Nanobody designs against a Bacteroidales UpxY family transcription antiterminator

The starting design was a nanobody seated against the helices and neighbouring loops of its target, a UpxY family transcription antiterminator from Bacteroidales. All structures and outcomes described here were computed, and none was measured in an experiment.

Target sequence: MDPNADKQWFAIRVTYSRELTVKAYFEASSIECFVPMRYTLKIQRGKKRRVLEPVIHNLLFVHISKTELDRIKTTMGIRLPIRYMMQTDNGKRIPIVVPDDQMRHFMAVTATYDEQLLYLDPAEINFQQGDLVRITQGIFTGVVGRFLRIKGGRSRRVVVSVQGVMAVATAALPASFVEKIE

Starting nanobody: QVQLVESGGGLVQAGGSLRLSCAASGNISSNYIVGWYRQTPGSQRELVATIASGELFYAGNTNYVDSVKGRFTISGDNAKNTVYLQMSSLKPEDTAVYYCNLLMDDPKKKILISYWGQGTQVTVSS

This is the structural model for those sequences.
């Protein structure tokens, strides 16, 4: 049986801000997962420190089959306080599944830790206003997303969304760094 | 309440060996997972190896990332509350700060809780 044949990216809520603890459990179990992180500036005893912390608390993405994740949820119970983020599809509540390509592009952008990244609520973005593009130059080369202006900004950015859960915008890019995709 | 202290880091030439120790103090559950992670500047901590004991055996006894298989060995000494990472055939790309992580049951609520050590520097020169 191909162990990757039915793996999907699920968006998971983690209670009590335990997303990094849950991440460590999945990693120890050889299960691919991702918590979006960013550097923030903290002042401790009058000194500035850059601290890497979750962009959104209580959120984790995991690449796993539904069958196996359901088994883990049952076996671990309260030890692993996780639940599926849900969406409504034709009147039914179903787990949010992030398409693999969205997840790949999202991780590629966030993993740069570029300080100019903007993390956005997808509900506040009109993705139809931007062309679908591929970035061809710079640290984001290969990323596919929507090329559009963010509220309050003059320059366009490439925005990648993960199934209505969150979005990330690159640093501002000139149009010469992107190519339009149909 | 639980403290982890890593030791055994240092400077070593490529091809050499080091043994890292992670000593835990405080009330330690018999149900635990200990992981060694490493981090270079500008990157997230990445998993290196894990060892599990007790009811958390779903994760298996030991596990290694591909880049260290055959070179690193994780082991534990429950009598000393210490987990070791034996590193052999070290390469310059193994240079990083190494951290240990302890996942264990909360004594009262059984929810997993996590502790991290302060880290120990490993530098592998060519």
């Amino acid at each position: 049986m191909d162990p990757n044949a039915d793996k999907q990216w699920f968006a998971i809520r983690v209670t009590y801000s335990r997303e990094l603890t849950v991440k460590a459990y999945f990693e120890a179990s050889s299960i691919e997962c991702f918590v979006p992180m960013r550097y923030t500036l903290k002042i401790q005893r009058g000194k500035k420190r850059r601290v890497l912390e979750p962009v959104i608390h209580n959120l984790l993405f995991v690449h796993i089959s539904k069958t196996e994740l359901d088994r883990i949820k049952t076996t671990m119970g309260i030890r692993l306080p996780i639940r599926y983020m849900m969406q409504t599809d034709n009147g039914k509540r179903i787990p949010i599944v992030v398409p693999d390509d969205q997840m790949r592009h999202f991780m590629a952008v966030t993993a740069t830790y570029d300080e100019q990244l903007l993390y956005l609520d997808p509900a506040e973005i009109n993705f139809q206003q931007g062309d679908l593009v591929r970035i061809t130059q710079g640290i984001f080369t290969g990323v596919v997303g929507r090329f559009l202006r963010i509220k309050g900004g003059r320059s366009r950015r490439v925005v990648v969304s993960v199934q209505g859960v969150m979005a990330v915008a690159t640093a501002a890019l000139p149009a010469s760094f992107v190519e339009k995709i149909e | 309440q639980v403290q982890l202290v890593e030791s055994g880091g240092g400077l070593v030439q490529a091809g050499g060996s080091l043994r890292l120790s992670c000593a835990a103090s405080g009330n330690i559950s018999s149900n635990y997972i200990v992981g060694w992670y490493r981090q270079t500047p500008g990157s997230q901590r990445e998993l290196v190896a894990t060892i599990a004991s007790g009811e958390l055996f779903y994760a298996g006894n030991t596990n290694y990332v591909d880049s260290v298989k055959g070179r690193f060995t994780i082991s534990g000494d429950n009598a000393k509350n210490t987990v070791y990472l034996q590193m052999s055939s070290l390469k310059p790309e193994d240079t990083a700060v190494y951290y240990c992580n302890l996942l264990m049951d909360d004594p009262k609520k059984k929810i997993l809780i996590s502790y991290w050590g302060q880290g120990t520097q490993v530098t592998v020169s060519s």

Residues are numbered sequentially along each chain, not by an antibody scheme. The nanobody's Ile33 (CDR1), Thr50 (CDR2), and Leu103 and Ser114 (CDR3) lay against the target helix bearing Thr21, Ala24, Tyr25 and Ala28. Its Glu55, Asp105 and Leu112 gathered around Arg79 in a target loop, and framework residues added further contacts.

Design 1. Ile33Leu, Asn101Gly and Leu103Arg were made together. Ile33 had rested on target Tyr25 and Ala28, Asn101 had grazed Ala24, and Leu103 had covered Ala24 and Tyr25. The variant was predicted to bind far worse than the start. No reliable pose emerged. Burying a charge against the helix may have been responsible, but the replacements could not be judged separately.

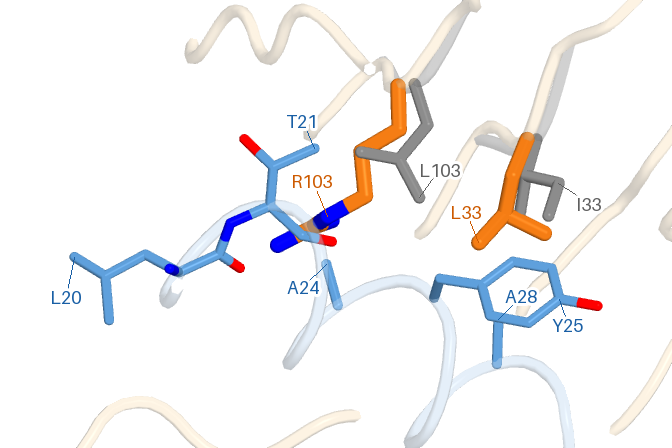
Leu103Arg and Ile33Leu overlaid on the earlier pose, with old side chains in gray, new ones in orange, and target residues including Ala24, Tyr25 and Ala28 in blue. Here and below, any dashes link polar atoms that lie close in one sampled model; only those that persist from model to model count as bonds in the text.

Design 2. Ser114Thr changed a CDR3 residue touching target Thr21. Predicted binding was essentially unchanged, and the start remained the working design. Threonine kept the same contact, suggesting that its extra methyl group fitted but added little.

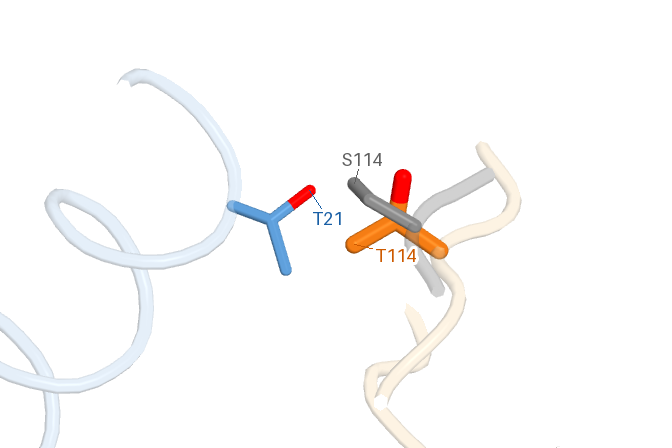
Ser114Thr beside target Thr21.

Design 3. Leu103Tyr alone replaced the leucine lying on target Ala24 and Tyr25. The modelled interaction became far weaker. The nanobody could not be placed with confidence, perhaps because a large, rigid ring did not fit where leucine had met the helix.

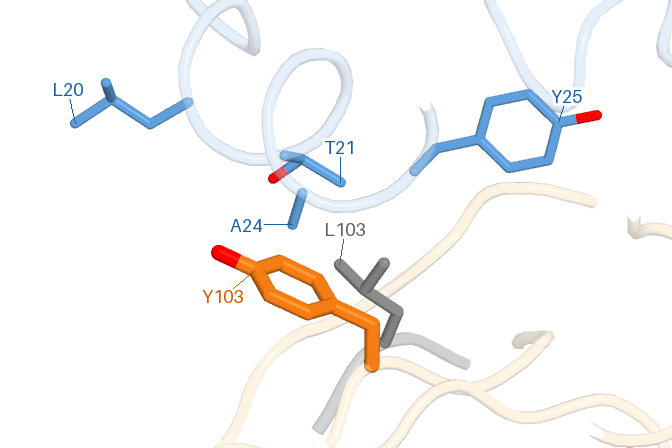
Leu103Tyr with target Leu20, Thr21, Ala24 and Tyr25.

Design 4. This design combined Thr50Glu, Tyr58Phe and Leu103Glu. Thr50 had touched target Ala28, Tyr58 in CDR2 had hydrogen-bonded to target Glu68 while leaning on Arg71 and Ile72, and Leu103 had met target Ala24 and Tyr25. The set was predicted to destabilize the complex severely, and it gave no dependable pose. Two carboxylates facing a largely nonpolar patch were a plausible cause, though the loss of the tyrosine hydroxyl was not tested separately.

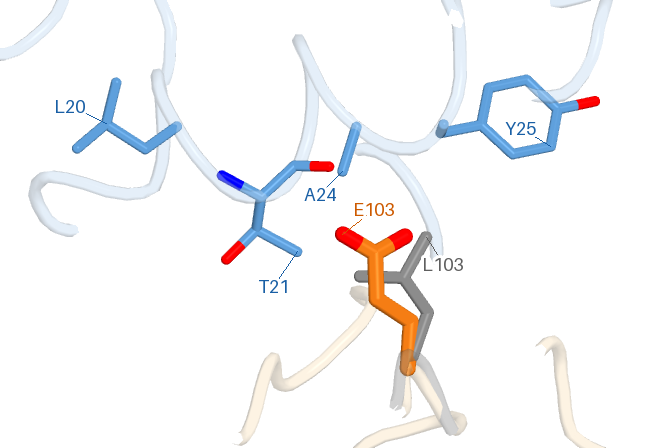
Leu103Glu overlaid on the earlier pose, near target Thr21, Ala24 and Tyr25.

Design 5. Ser53Asp in CDR2 accompanied Lys110Pro and Ser114Glu in CDR3. Ser53 had lacked a steady partner, Lys110 had lain against the like-charged target Arg79, and Ser114 had touched target Thr21. Predicted binding was greatly impaired, so the start was kept. Without a trustworthy pose the cause was unclear: proline might have distorted CDR3, or the new acids might have suited their surroundings poorly.

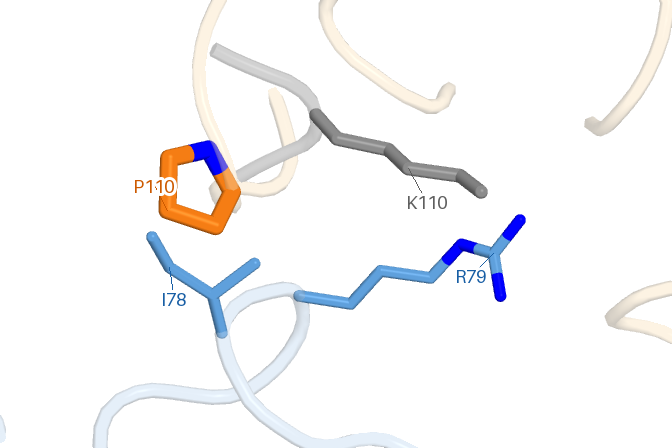
Lys110Pro overlaid on the earlier pose, beside target Ile78 and Arg79.

Design 6. Ile111Phe altered a CDR3 residue resting on target loop residues Tyr16 and Pro81. It was predicted to bind better and became the working design. Phenylalanine contacted target Tyr16 and Ile78, and the nanobody's Leu112 gained target Met76, although its Asn63 lost a hydrogen bond to the backbone of target Ala28. The broader ring probably improved packing between the target loops.

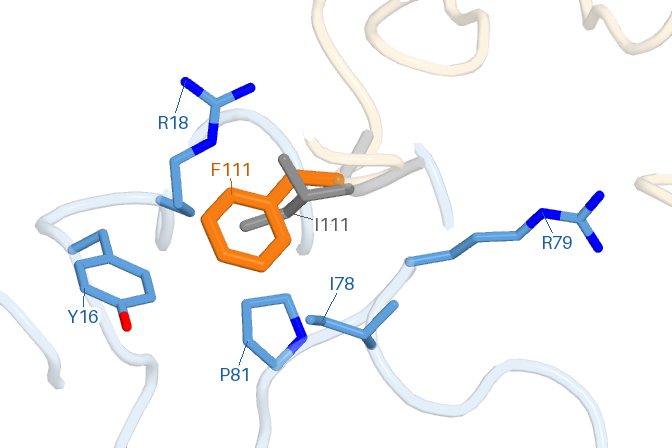
Ile111Phe among target Tyr16, Arg18, Ile78, Arg79 and Pro81.

Design 7. Glu55Gly removed a CDR2 side chain that had formed a salt bridge with target Arg79. The modelled interaction weakened relative to the working design. Glycine made no lasting contact, so the missing charge pair was the likely reason, possibly along with a more flexible loop.

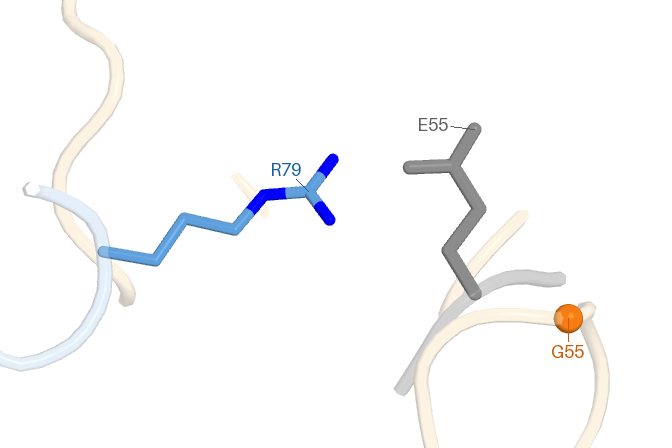
Glu55Gly near target Arg79.

Design 8. Lys110Ile replaced a lysine that now only brushed target Ile78 and Arg79. This was predicted to impair binding and was not kept. Isoleucine settled against Ile78, but the nanobody's Leu112 lost contact with target Tyr25. A shift in CDR3 may have outweighed any benefit of removing a positive charge near the arginine.

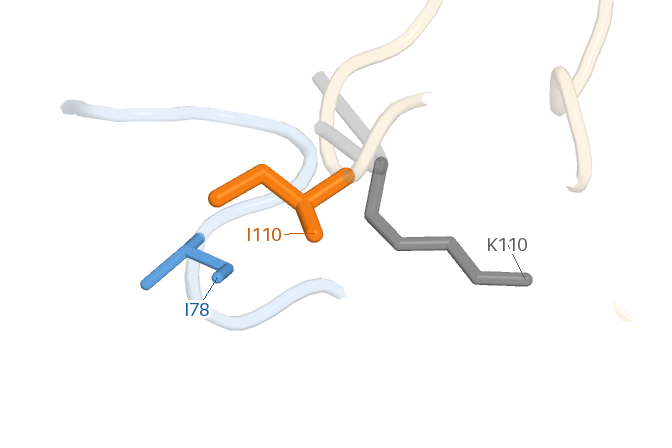
Lys110Ile beside target Ile78.

Design 9. Thr50Ser took a methyl group from the residue lying against target Ala28. The replacement was predicted to stabilize the complex and joined Phe111 in the working design. Serine kept the contact and added a hydrogen bond to the Ala28 backbone. Its smaller size probably let the hydroxyl reach the end of the helix.

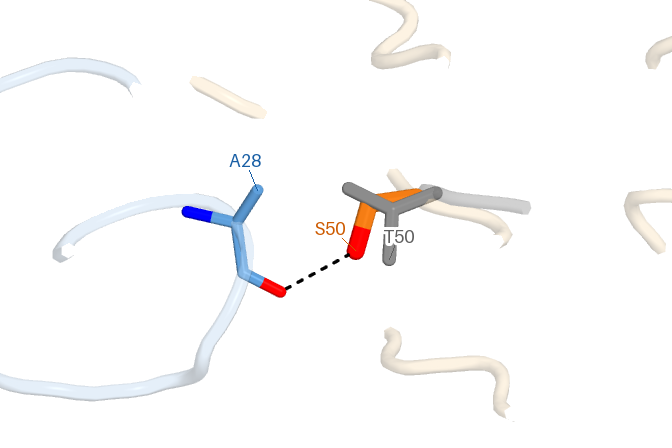
Thr50Ser beside target Ala28.

Design 10. Ile33Arg, Leu103Lys and Phe111Met came together. On the target, Ile33 had touched Tyr25, Leu103 had touched Ala24 and Tyr25, and Phe111 had touched Tyr16, Arg18 and Ile78. The variant was predicted to bind far worse than the working design. No convincing pose was found. Two positive charges at nonpolar helix contacts were a likely burden, while methionine's share remained unknown.

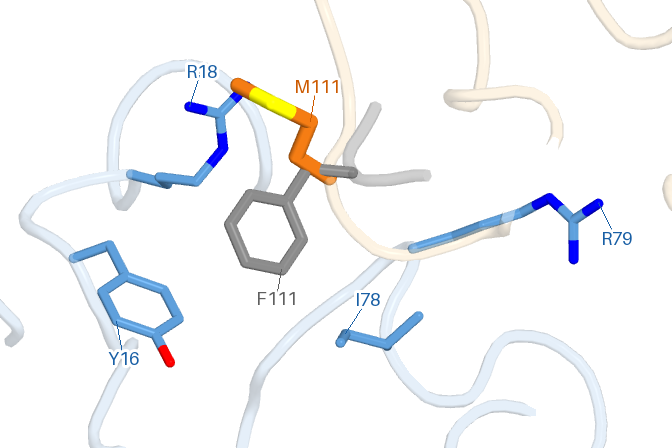
Phe111Met overlaid on the earlier pose, with target Tyr16, Arg18, Ile78 and Arg79.

Design 11. Leu112Asn changed a CDR3 residue nestled among target Tyr25, Met76, Arg79 and Leu80, whose backbone hydrogen-bonded to target Arg18 and to the backbone of Arg79. The modelled interaction weakened drastically, leaving no reliable pose. A polar amide was presumably a poor substitute for leucine in this hydrophobic pocket.

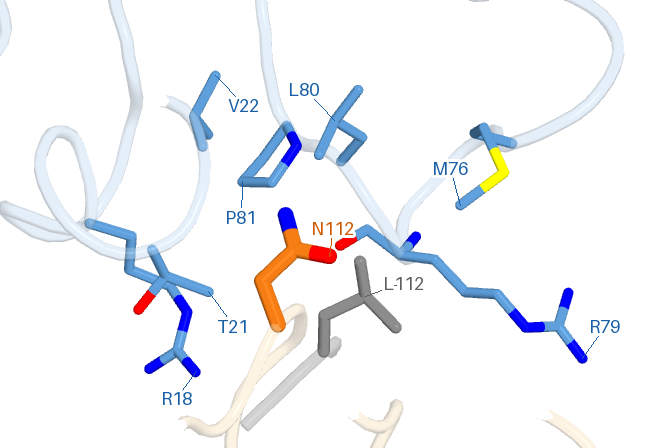
Leu112Asn overlaid on the earlier pose, near target Arg18, Met76, Arg79 and Leu80.

Design 12. Phe111Thr replaced the ring lying on target Tyr16, Arg18 and Ile78. Predicted binding stayed about level, and Phe111 was retained. Threonine touched target Tyr16 and Pro81 and hydrogen-bonded to Arg18, while the nanobody's Ser114 regained target Thr21. These contacts may have compensated for the lost ring.

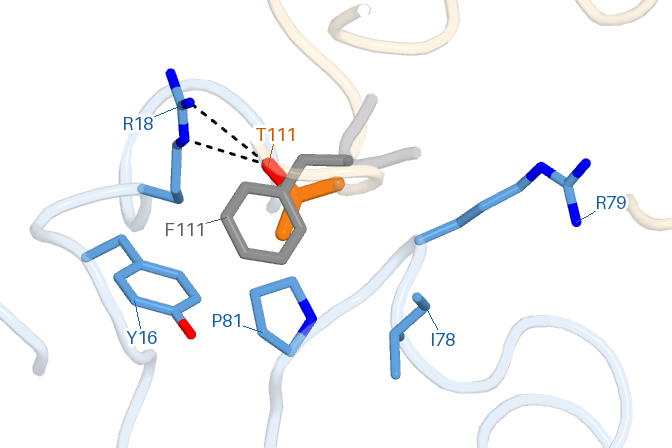
Phe111Thr with target Tyr16, Arg18, Ile78 and Pro81.

Design 13. Leu112Trp enlarged the residue held among target Tyr25, Met76, Arg79 and Leu80. It was predicted to destabilize the complex greatly. Tryptophan touched target Thr21, Met76 and Arg79 and hydrogen-bonded to the Arg79 backbone, but leucine's main-chain bonds were gone. The nanobody's Tyr37 also lost its hydrogen bond to target Glu27, although Asn63 gained packing with target Ser30. The ring was probably too bulky to preserve the fit.

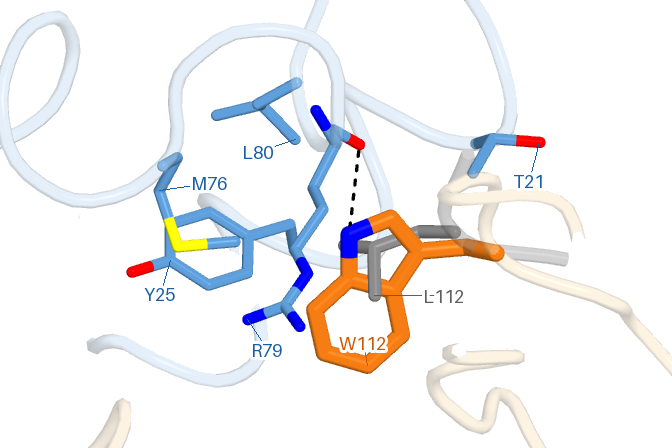
Leu112Trp among target Thr21, Tyr25, Met76, Arg79 and Leu80.

Design 14. Leu103Ser shortened the side chain covering target Ala24 and Tyr25. The variant was predicted to bind worse, and the working design stood. Serine only grazed Ala24. Together with the tyrosine result, this suggested that the site favored a nonpolar side chain of moderate size.

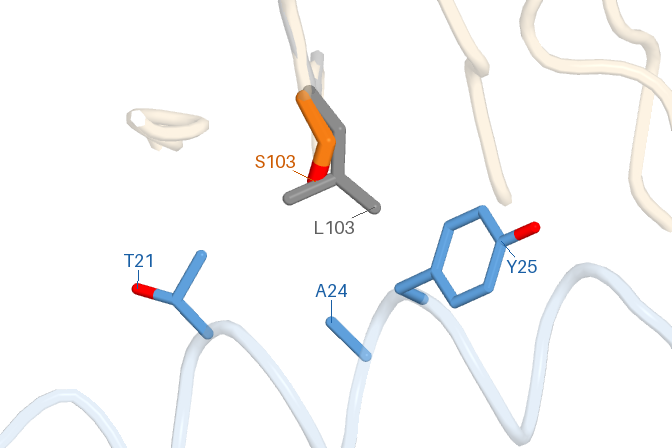
Leu103Ser near target Thr21, Ala24 and Tyr25.

Design 15. Tyr58Asn in CDR2 was combined with Ile113Thr and Ser114Leu in CDR3. By now Tyr58 had no steady partner, while Ile113 and Ser114 only skimmed target Arg18 and Thr21, respectively. The modelled interaction grew stronger, and all three entered the working design. Leu114 lay against target Thr21 and Ala24, whereas Asn58 and Thr113 made no stable contact. The nanobody's Ile33 lost target Tyr25, and its Leu103 lost target Ala24. Leu114's coverage of the helix could explain the gain, but no design isolated it.

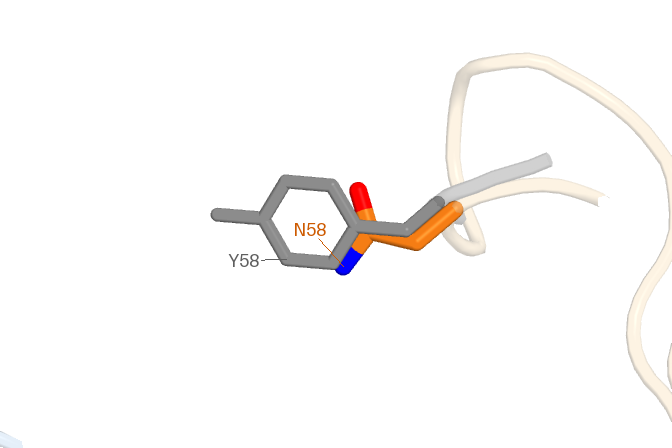
Tyr58Asn, with no target residue close enough to be drawn.

Design 16. Phe111Thr was made in the updated working design, where the ring contacted target Tyr16, Arg18, Ile78 and Pro81. No appreciable change in binding was predicted, and phenylalanine stayed. Threonine again touched Tyr16 and Pro81 and hydrogen-bonded to Arg18, apparently trading some packing for a polar bond.

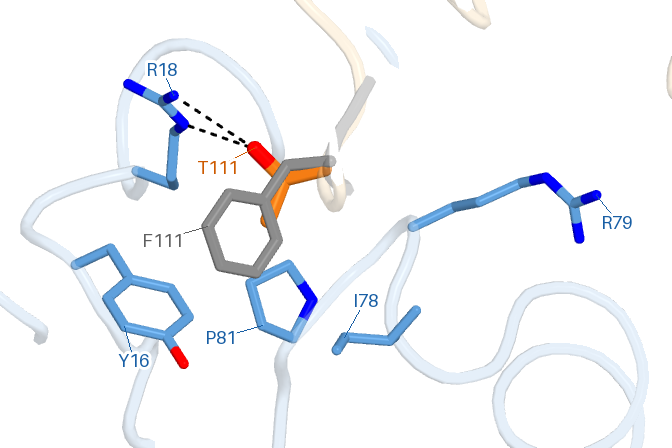
Phe111Thr among target Tyr16, Arg18, Ile78, Arg79 and Pro81.

The best overall was design 15, carrying Thr50Ser, Tyr58Asn, Ile111Phe, Ile113Thr and Ser114Leu. It was predicted to bind far better than the start, and its interface was modelled with confidence.

Final nanobody: QVQLVESGGGLVQAGGSLRLSCAASGNISSNYIVGWYRQTPGSQRELVASIASGELFNAGNTNYVDSVKGRFTISGDNAKNTVYLQMSSLKPEDTAVYYCNLLMDDPKKKFLTLYWGQGTQVTVSS

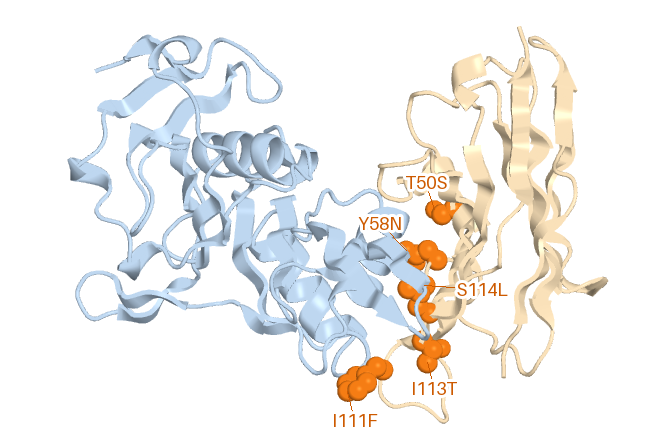
The whole final complex, with the target in pale blue, the nanobody in pale orange and the side chains that differ from the start as orange spheres.

The predictions favored a binder that covered the target helix from Thr21 to Ala28 and gripped the loop around Arg79. Medium-sized nonpolar side chains were central: leucine at nanobody positions 103 and 112 outperformed every alternative tried. Leucine at 114 also appeared to suit the helix, though it arrived with other replacements. Position 50 favored a small serine that could bond to the backbone of target Ala28. Position 111 accepted either phenylalanine for packing or threonine for a hydrogen bond to target Arg18.

The predictions also favored keeping acids near target Arg79. The nanobody's Asp105 held the salt bridge in the final model, and removing Glu55 had been costly earlier. Its Tyr37, Gln44, Leu47, Leu56, Phe57 and Asn63 supplied further contacts but were never varied. The changes to avoid were bulky rings or small polar residues at 103 and 112, isoleucine at 110 and, on the less direct evidence of combined replacements, charged side chains against the nonpolar face of the helix.